# Nanobody substitutions against a DUF5348 protein

The target is a bacterial DUF5348 domain-containing protein.

Target sequence: MKIVDITPCYRITLENGSYGMETYIDTDSKLRITFDDGKTLTGYIERVEYGTYPDENDTLIIRAEDDKLYILVGNGITDIEELSE

Starting nanobody, numbered sequentially: QVQLQESGGGLVQAGGSLRLTCALSERIDSLYFVGWFRQPPGKEREFVASLLVTEDSTHYTDSVKGRFTISRDNAENTLYLQMNSLKTEDTAVYYCAARKGRSPVILMSDLYWGQGTQVTVSS

A model of the two together, with the target as the first chain:
């Protein structure tokens, strides 16, 4: 057997009551984020800011398709999905 | 319309400390997001620290964790950034910023911005 691919990814866990909902996103993939008001944001991970366990959650900074930067803060993300280029 | 005015910048030796102050035209407890950003020479403005007022939660960029502390004084209507163990890489114009409306996502260009205060860290 031989190595045919090594792909770095983020494992992103969304709050789901007492449980997490996990998804895996390649570090350079386009993604779509859905919010609880039904709006979406599409773009790329520009930066990850890791929180200090247990009191501070992790934060994403997204560069959107319009080249603008968005900071994902607070509650209200319902889904994150990897998109095909 | 939120107006913000930074002060407390200056020249400091590496390893030193500074405390930045941001005076706001509105009560902090009427805002959702308040935070600090910086623009190093020749670089894009970058996130430093934030406080989600209604959640009383703080966030920091990795390079400042353990060294910088964001805080507020509601009575003085003031946001602070305590900067300890300063490094030459912390040299930048520092801006405070605010947003009124609650949102899970914040577009940086829609923030209310101060004019900035220069922090220079010499070796």

All structures and binding outcomes here are computational estimates, untested by experiment.

## 1. Tyr32Gly, His59Tyr, Pro104Val, Leu107Arg

In the nanobody, Tyr32 grazes target Val73 and Gly74, and His59 touches target Glu56. In CDR3, Pro104 rests against target Phe35 and Gly76, and Leu107 against target Lys68 and Tyr70. The mutant is predicted to impair binding. It has no reliable placement, so no single substitution can be blamed.

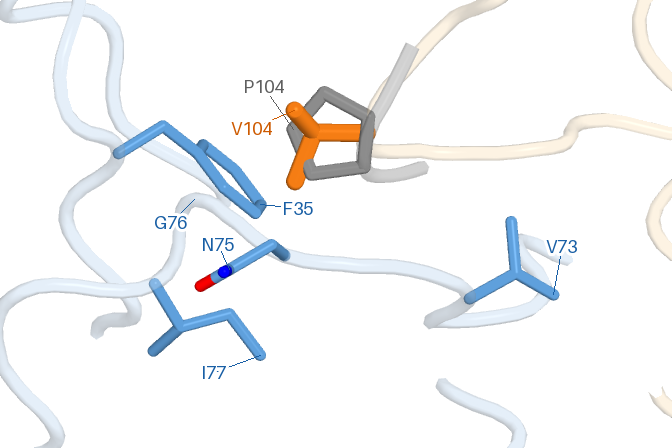
Pro104Val overlaid on the earlier pose near target Phe35 and Gly76, with the old side chain gray, the new orange and target residues blue. These views use one predicted model apiece and draw its polar contacts as dashes; a bond that most other predictions lack is treated as absent in the text.

## 2. Val105Tyr, Met108Val

In CDR3, Val105 touches target Phe35 and Tyr70, while Met108 meets target Leu69 and Ile71 and pairs backbones with Leu69. The mutant comes out ahead in the prediction and becomes the incumbent, the best design so far. Both new residues keep those partners. Tyrosine may cover the aromatic patch better, and valine suits strand pairing, but their contributions are inseparable.

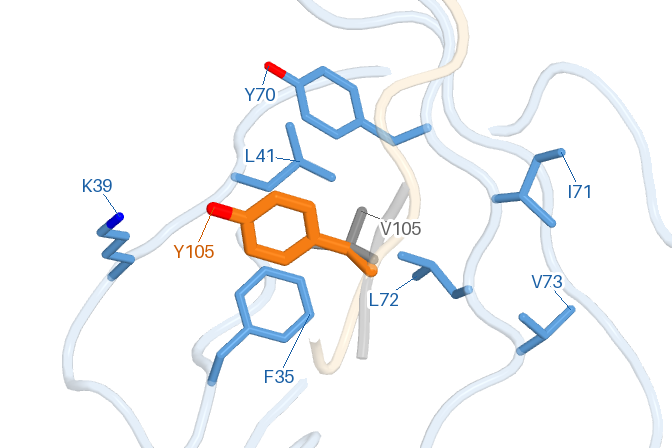
Val105Tyr beside target Phe35 and Tyr70.

## 3. Leu107Asp, Ser109Val

Leu107 lies against target Lys68 and Tyr70, and Ser109 brushes that lysine. The pair is predicted to be very harmful. No dependable pose emerges; aspartate could attract the lysine, but probably sacrifices useful nonpolar contact.

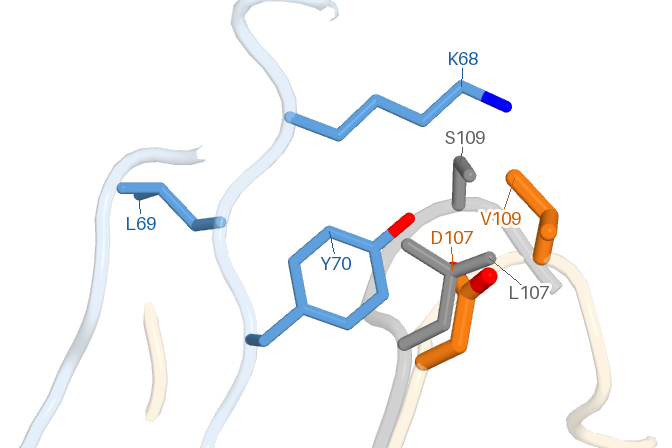
Leu107Asp and Ser109Val near target Lys68 and Tyr70.

## 4. Ser57Trp, His59Thr

In CDR2, Ser57 has no lasting contact. His59, in the incumbent, touches target Val73 and hydrogen-bonds to target Asn57 and Thr59. The mutant is superior by the score and is carried forward.

Trp57 reaches target Asp55 and Asn57. The binder's Thr59 retains both hydrogen-bond partners, adds a bond to the target Asn57 side chain and meets target Glu49. Elsewhere, Glu55 and Tyr105 gain bonds to target Asn75 and Asp37, respectively, while Tyr60 loses its bond to target Glu56. The richer polar network may explain the gain.

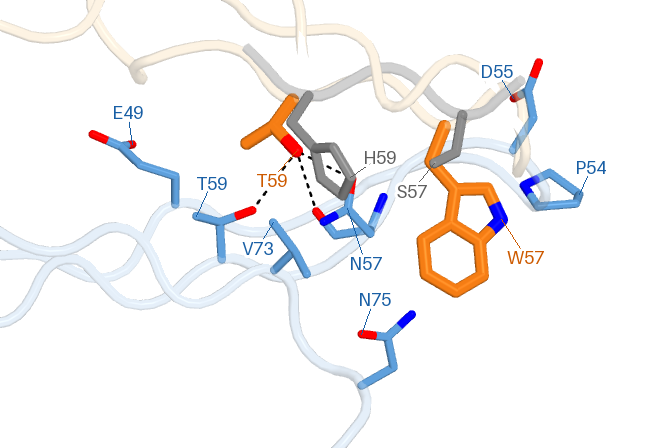
His59Thr and Ser57Trp among target Glu49, Asp55, Asn57 and Thr59.

## 5. Tyr32Val, Phe33Met, Leu52Ile, Pro104Lys

Tyr32 and Leu52 touch target Val73, Phe33 meets target Ile71, and Pro104 sits against target Phe35 and Gly76. This mutant falls far behind in the prediction. Its pose is uncertain, possibly because several nonpolar contacts are reshaped at once.

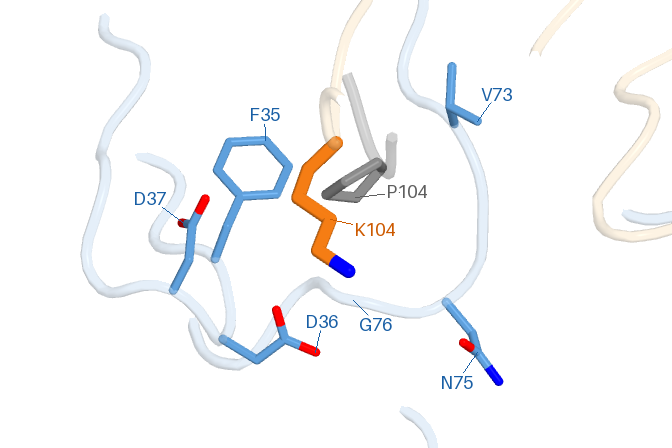
Pro104Lys near target Phe35, Asp36 and Asp37.

## 6. Tyr32Leu, Thr59Asn, Ile106Ser, Leu107Tyr

Tyr32 touches target Val73, and the binder's Thr59 bonds to target Asn57 and Thr59. Ile106 pairs backbones with target Ile71, beside Leu107 on target Lys68 and Tyr70. The set is predicted to impair binding severely. No credible pose remains to explain why, though serine favors a strand less than isoleucine does.

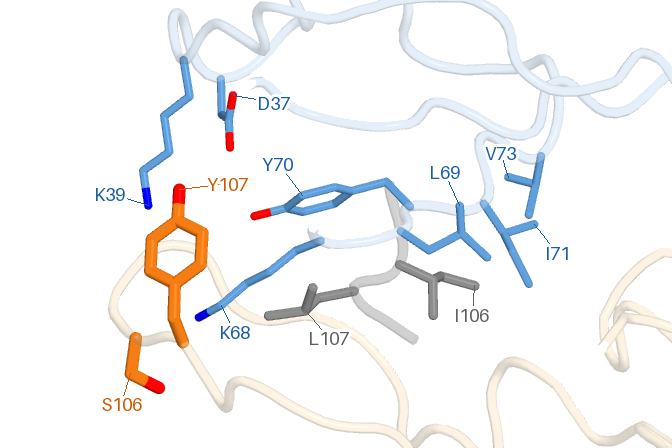
Leu107Tyr and Ile106Ser overlaid on the earlier pose near target Lys68, Tyr70 and Ile71.

## 7. Phe33Tyr, Lys100Arg

Phe33 in CDR1 leans on target Ile71; Lys100 in CDR3 has no steady partner. The mutant is inferior by the score. Tyr33 shifts to target Val73, Arg100 remains unengaged, and Glu55 loses its bond to target Asn75. The added hydroxyl may fit this nonpolar spot poorly.

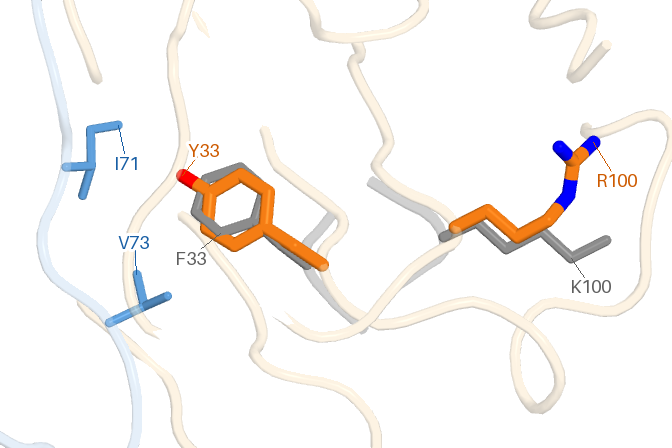
Phe33Tyr and Lys100Arg, with target Ile71 and Val73.

## 8. Leu31Ile, Val34Leu, Asp56Gly, Ser109Asp

Leu31, Val34 and Ser109 make no persistent target contact, and Asp56 only skims target Asp55. Together the substitutions are predicted to improve binding, and all enter the incumbent. Asp109 forms a salt bridge with target Lys68, while Gly56 removes a negative charge near an acidic loop. Ile31 and Leu34 stay uninvolved, and Trp57 loses target Asp55. Better charge matching is a plausible reason, though no substitution is isolated.

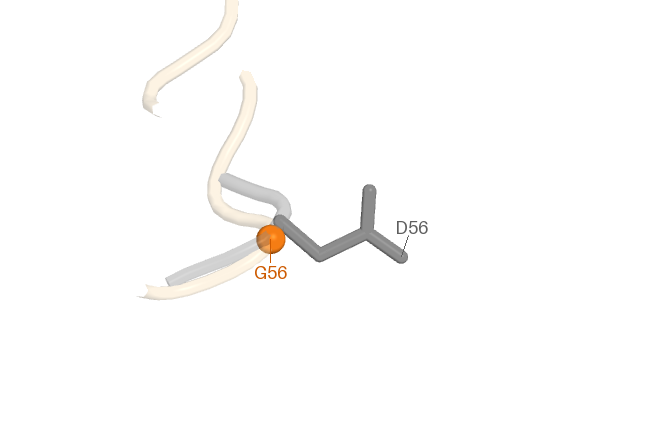
Asp56Gly, with no target residue close enough to draw.

## 9. Thr59His, Tyr105Ile

The binder's Thr59 bonds to target Asn57 and Thr59. Tyr105 covers target Phe35, Tyr70 and Leu72 and bonds to target Asp37. The prediction puts this mutant far behind. Ile105 keeps the nonpolar partners and adds target Leu41, but cannot bond to Asp37. His59 loses the bond to the target Asn57 side chain, and Thr58 loses backbone pairing with target Asp55 and Asn57. Extra nonpolar contact apparently cannot repay these losses.

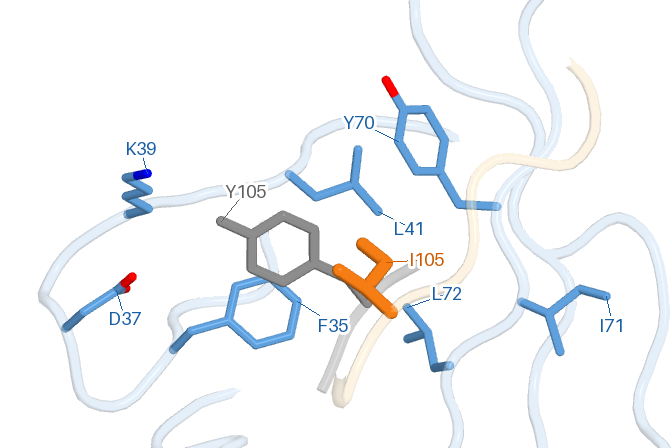
Tyr105Ile among target Phe35, Asp37, Leu41 and Tyr70.

## 10. Phe33Leu, Pro104Tyr

Phe33 contacts target Ile71, while Pro104 nestles against target Phe35 and Gly76 and shares a backbone bond with target Val73. The mutant is much inferior by the score. It cannot be placed reliably; losing either proline's rigidity or phenylalanine's broad face could be responsible.

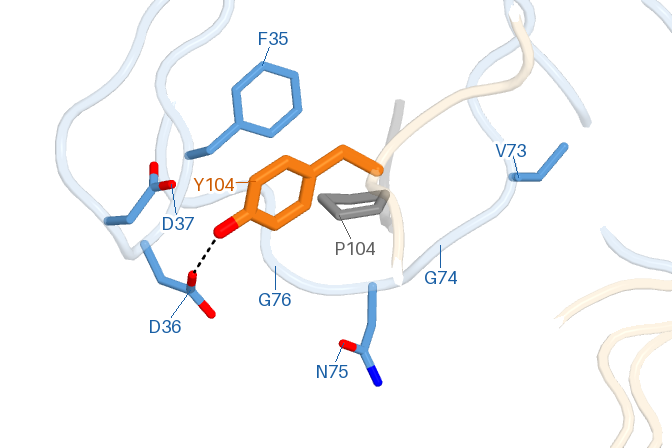
Pro104Tyr near target Phe35, Val73 and Gly76.

## 11. Thr59Ile, Arg102Val

The binder's Thr59 bonds to target Asn57 and Thr59, and Arg102 grazes target Asn75. These substitutions are predicted to be harmful. Val102 finds no partner, while Ile59 merely touches target Thr59, and the backbone pairing of Thr58 disappears again. Isoleucine shares threonine's branching but lacks its hydroxyl, which probably matters here.

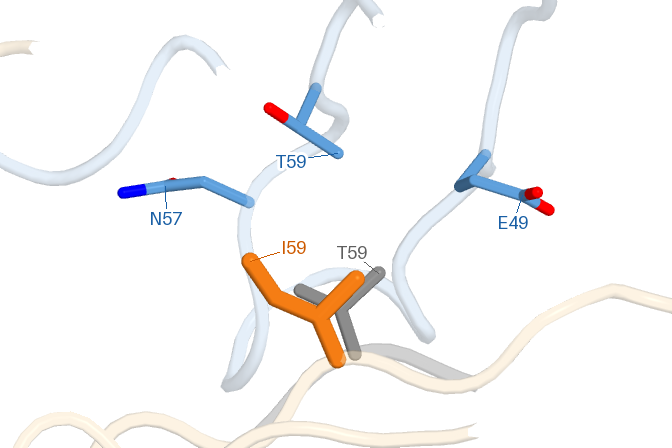
Thr59Ile beside target Glu49, Asn57 and Thr59.

## 12. Thr59Ile, Arg102Thr, Pro104Asp, Asp109Glu

Besides the binder's hydrogen-bonding Thr59 and peripheral Arg102, this mutant alters Pro104, against target Phe35 and Gly76, and Asp109, paired with target Lys68. It comes out far behind in the prediction. Glu109 preserves the salt bridge, but Ile59 makes no hydrogen bonds and Thr102 no steady contact. Asp104 keeps proline's partners and bonds to the target Gly76 backbone, yet lies near target Asp36, where repulsion may add to the cost.

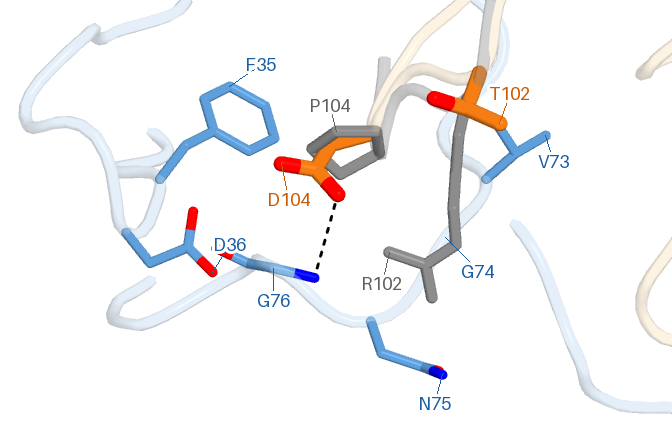
Pro104Asp and Arg102Thr near target Phe35, Asp36 and Asn75.

## 13. Trp57Gln, Arg102Tyr

Trp57 touches target Asn57 and Asn75, the latter also brushed by Arg102. The pair is predicted to be helpful and joins the incumbent. Gln57 lies along target Asp55, Glu56 and Asn57 and bonds to the backbone of target Pro54. Tyr102 settles against target Asn75, although Pro104 loses its backbone bond to target Val73. A slender amide may suit this polar loop better than a bulky indole, but the credit could belong to either substitution.

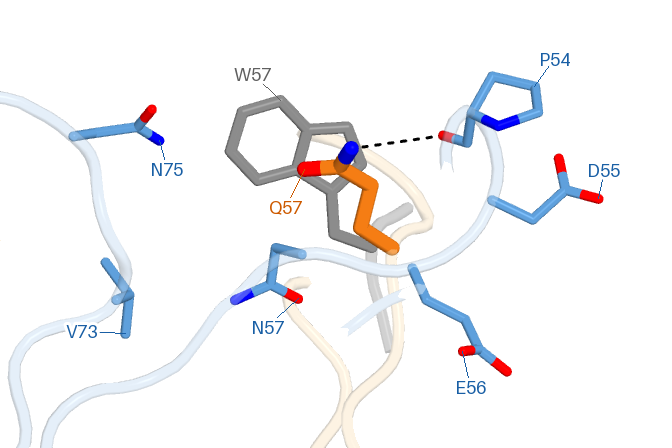
Trp57Gln beside target Pro54, Asp55, Glu56 and Asn57.

## 14. Tyr102Phe, Pro104Arg, Tyr105Thr, Val108Tyr

Tyr102 meets target Asn75, Pro104 target Phe35 and Gly76, Tyr105 target Phe35, Asp37 and Tyr70, and Val108 target Leu69 and Ile71. The mutant is predicted to impair binding greatly. Arg104 gains salt bridges to target Asp36 and Asp37, and Tyr108 keeps valine's partners. However, Phe102 disengages and Thr105 loses target Asp37 and Tyr70. Charge pairing seemingly cannot make up for the lost fit.

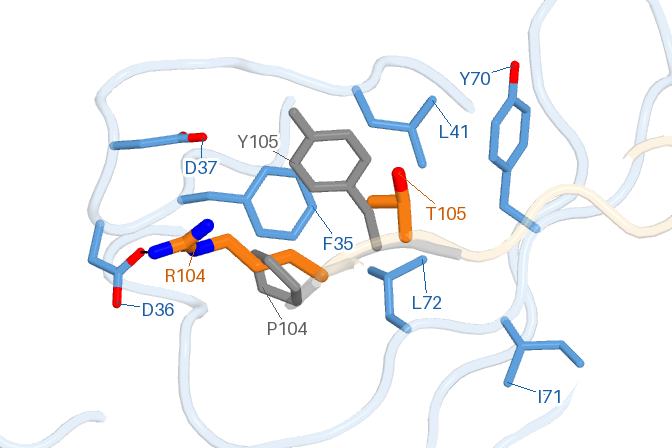
Pro104Arg and Tyr105Thr near target Phe35, Asp36, Asp37 and Tyr70.

## 15. Leu52Ile, Gln57Ser, Tyr102Arg, Tyr105Ile

Leu52 touches target Val73, Gln57 follows the target loop from Pro54 to Asn57, Tyr102 meets target Asn75, and Tyr105 bonds to target Asp37. By the score, the mutant is markedly inferior. Ile52 keeps its contact, but Ser57 reaches only target Asn57, Arg102 has no steady partner, and Ile105 loses the bond. These scattered losses probably add up.

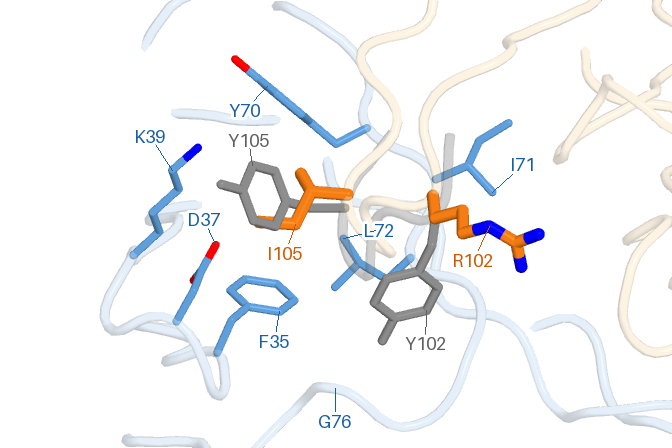
Tyr105Ile and Tyr102Arg, with target Phe35, Asp37, Tyr70 and Gly76.

## 16. Leu52Thr, Leu107Arg

Leu52 rests on target Val73, and Leu107 on target Lys68 and Tyr70. This mutant comes out behind in the prediction. Thr52 still touches Val73, and Arg107 still touches Tyr70 but brings positive charge close to Lys68. Repulsion may contribute, as may Gln57 losing its bond to target Pro54.

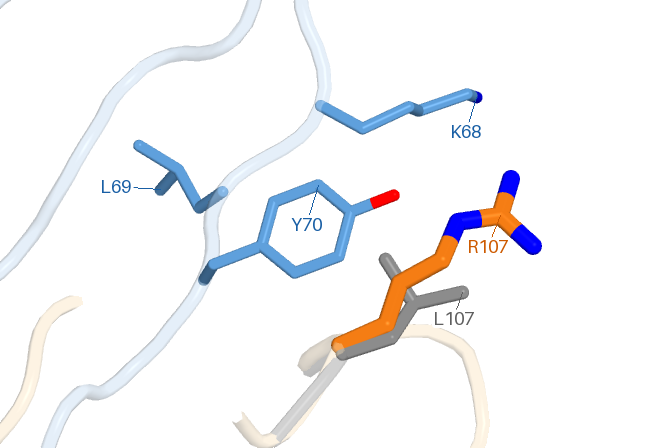
Leu107Arg beside target Lys68 and Tyr70.

## What the target wants

The best design is mutant 13, predicted to bind far better than the start. It carries Leu31Ile, Val34Leu, Asp56Gly, Ser57Gln, His59Thr, Arg102Tyr, Val105Tyr, Met108Val and Ser109Asp.

Final sequence: QVQLQESGGGLVQAGGSLRLTCALSERIDSIYFLGWFRQPPGKEREFVASLLVTEGQTTYTDSVKGRFTISRDNAENTLYLQMNSLKTEDTAVYYCAARKGYSPYILVDDLYWGQGTQVTVSS

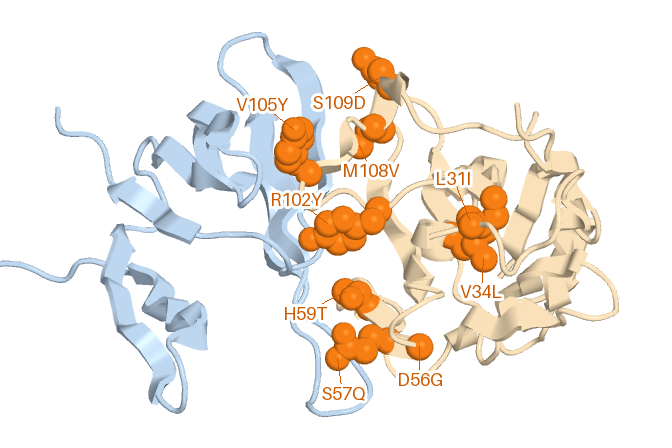
The final complex, with the target pale blue, the binder pale orange and substituted side chains as orange spheres.

The predictions favor a CDR3 whose Ile106 and Val108 pair backbones with the target strand at Ile71 and Leu69. Around them belong compact Pro104, nonpolar Leu107, and Tyr105, with a ring for target Phe35 and Tyr70 and a hydroxyl for target Asp37. Nonpolar Phe33, Phe37 and Leu52 cover target Ile71 and Val73.

Along the target's polar loops, they favor an amide at binder position 57, a small hydroxyl-bearing residue at 59 and tyrosine at 102. Framework Glu44 and Thr61 add polar links to target Arg63 and to target Arg47 and Glu49, respectively. An acid at 109 may help, though its salt bridge does not persist in the final model.

The predictions discourage replacing Pro104, putting charge at 107, or removing the hydroxyls at 59 and 105. Because every mutant combines substitutions, each of these preferences remains an inference.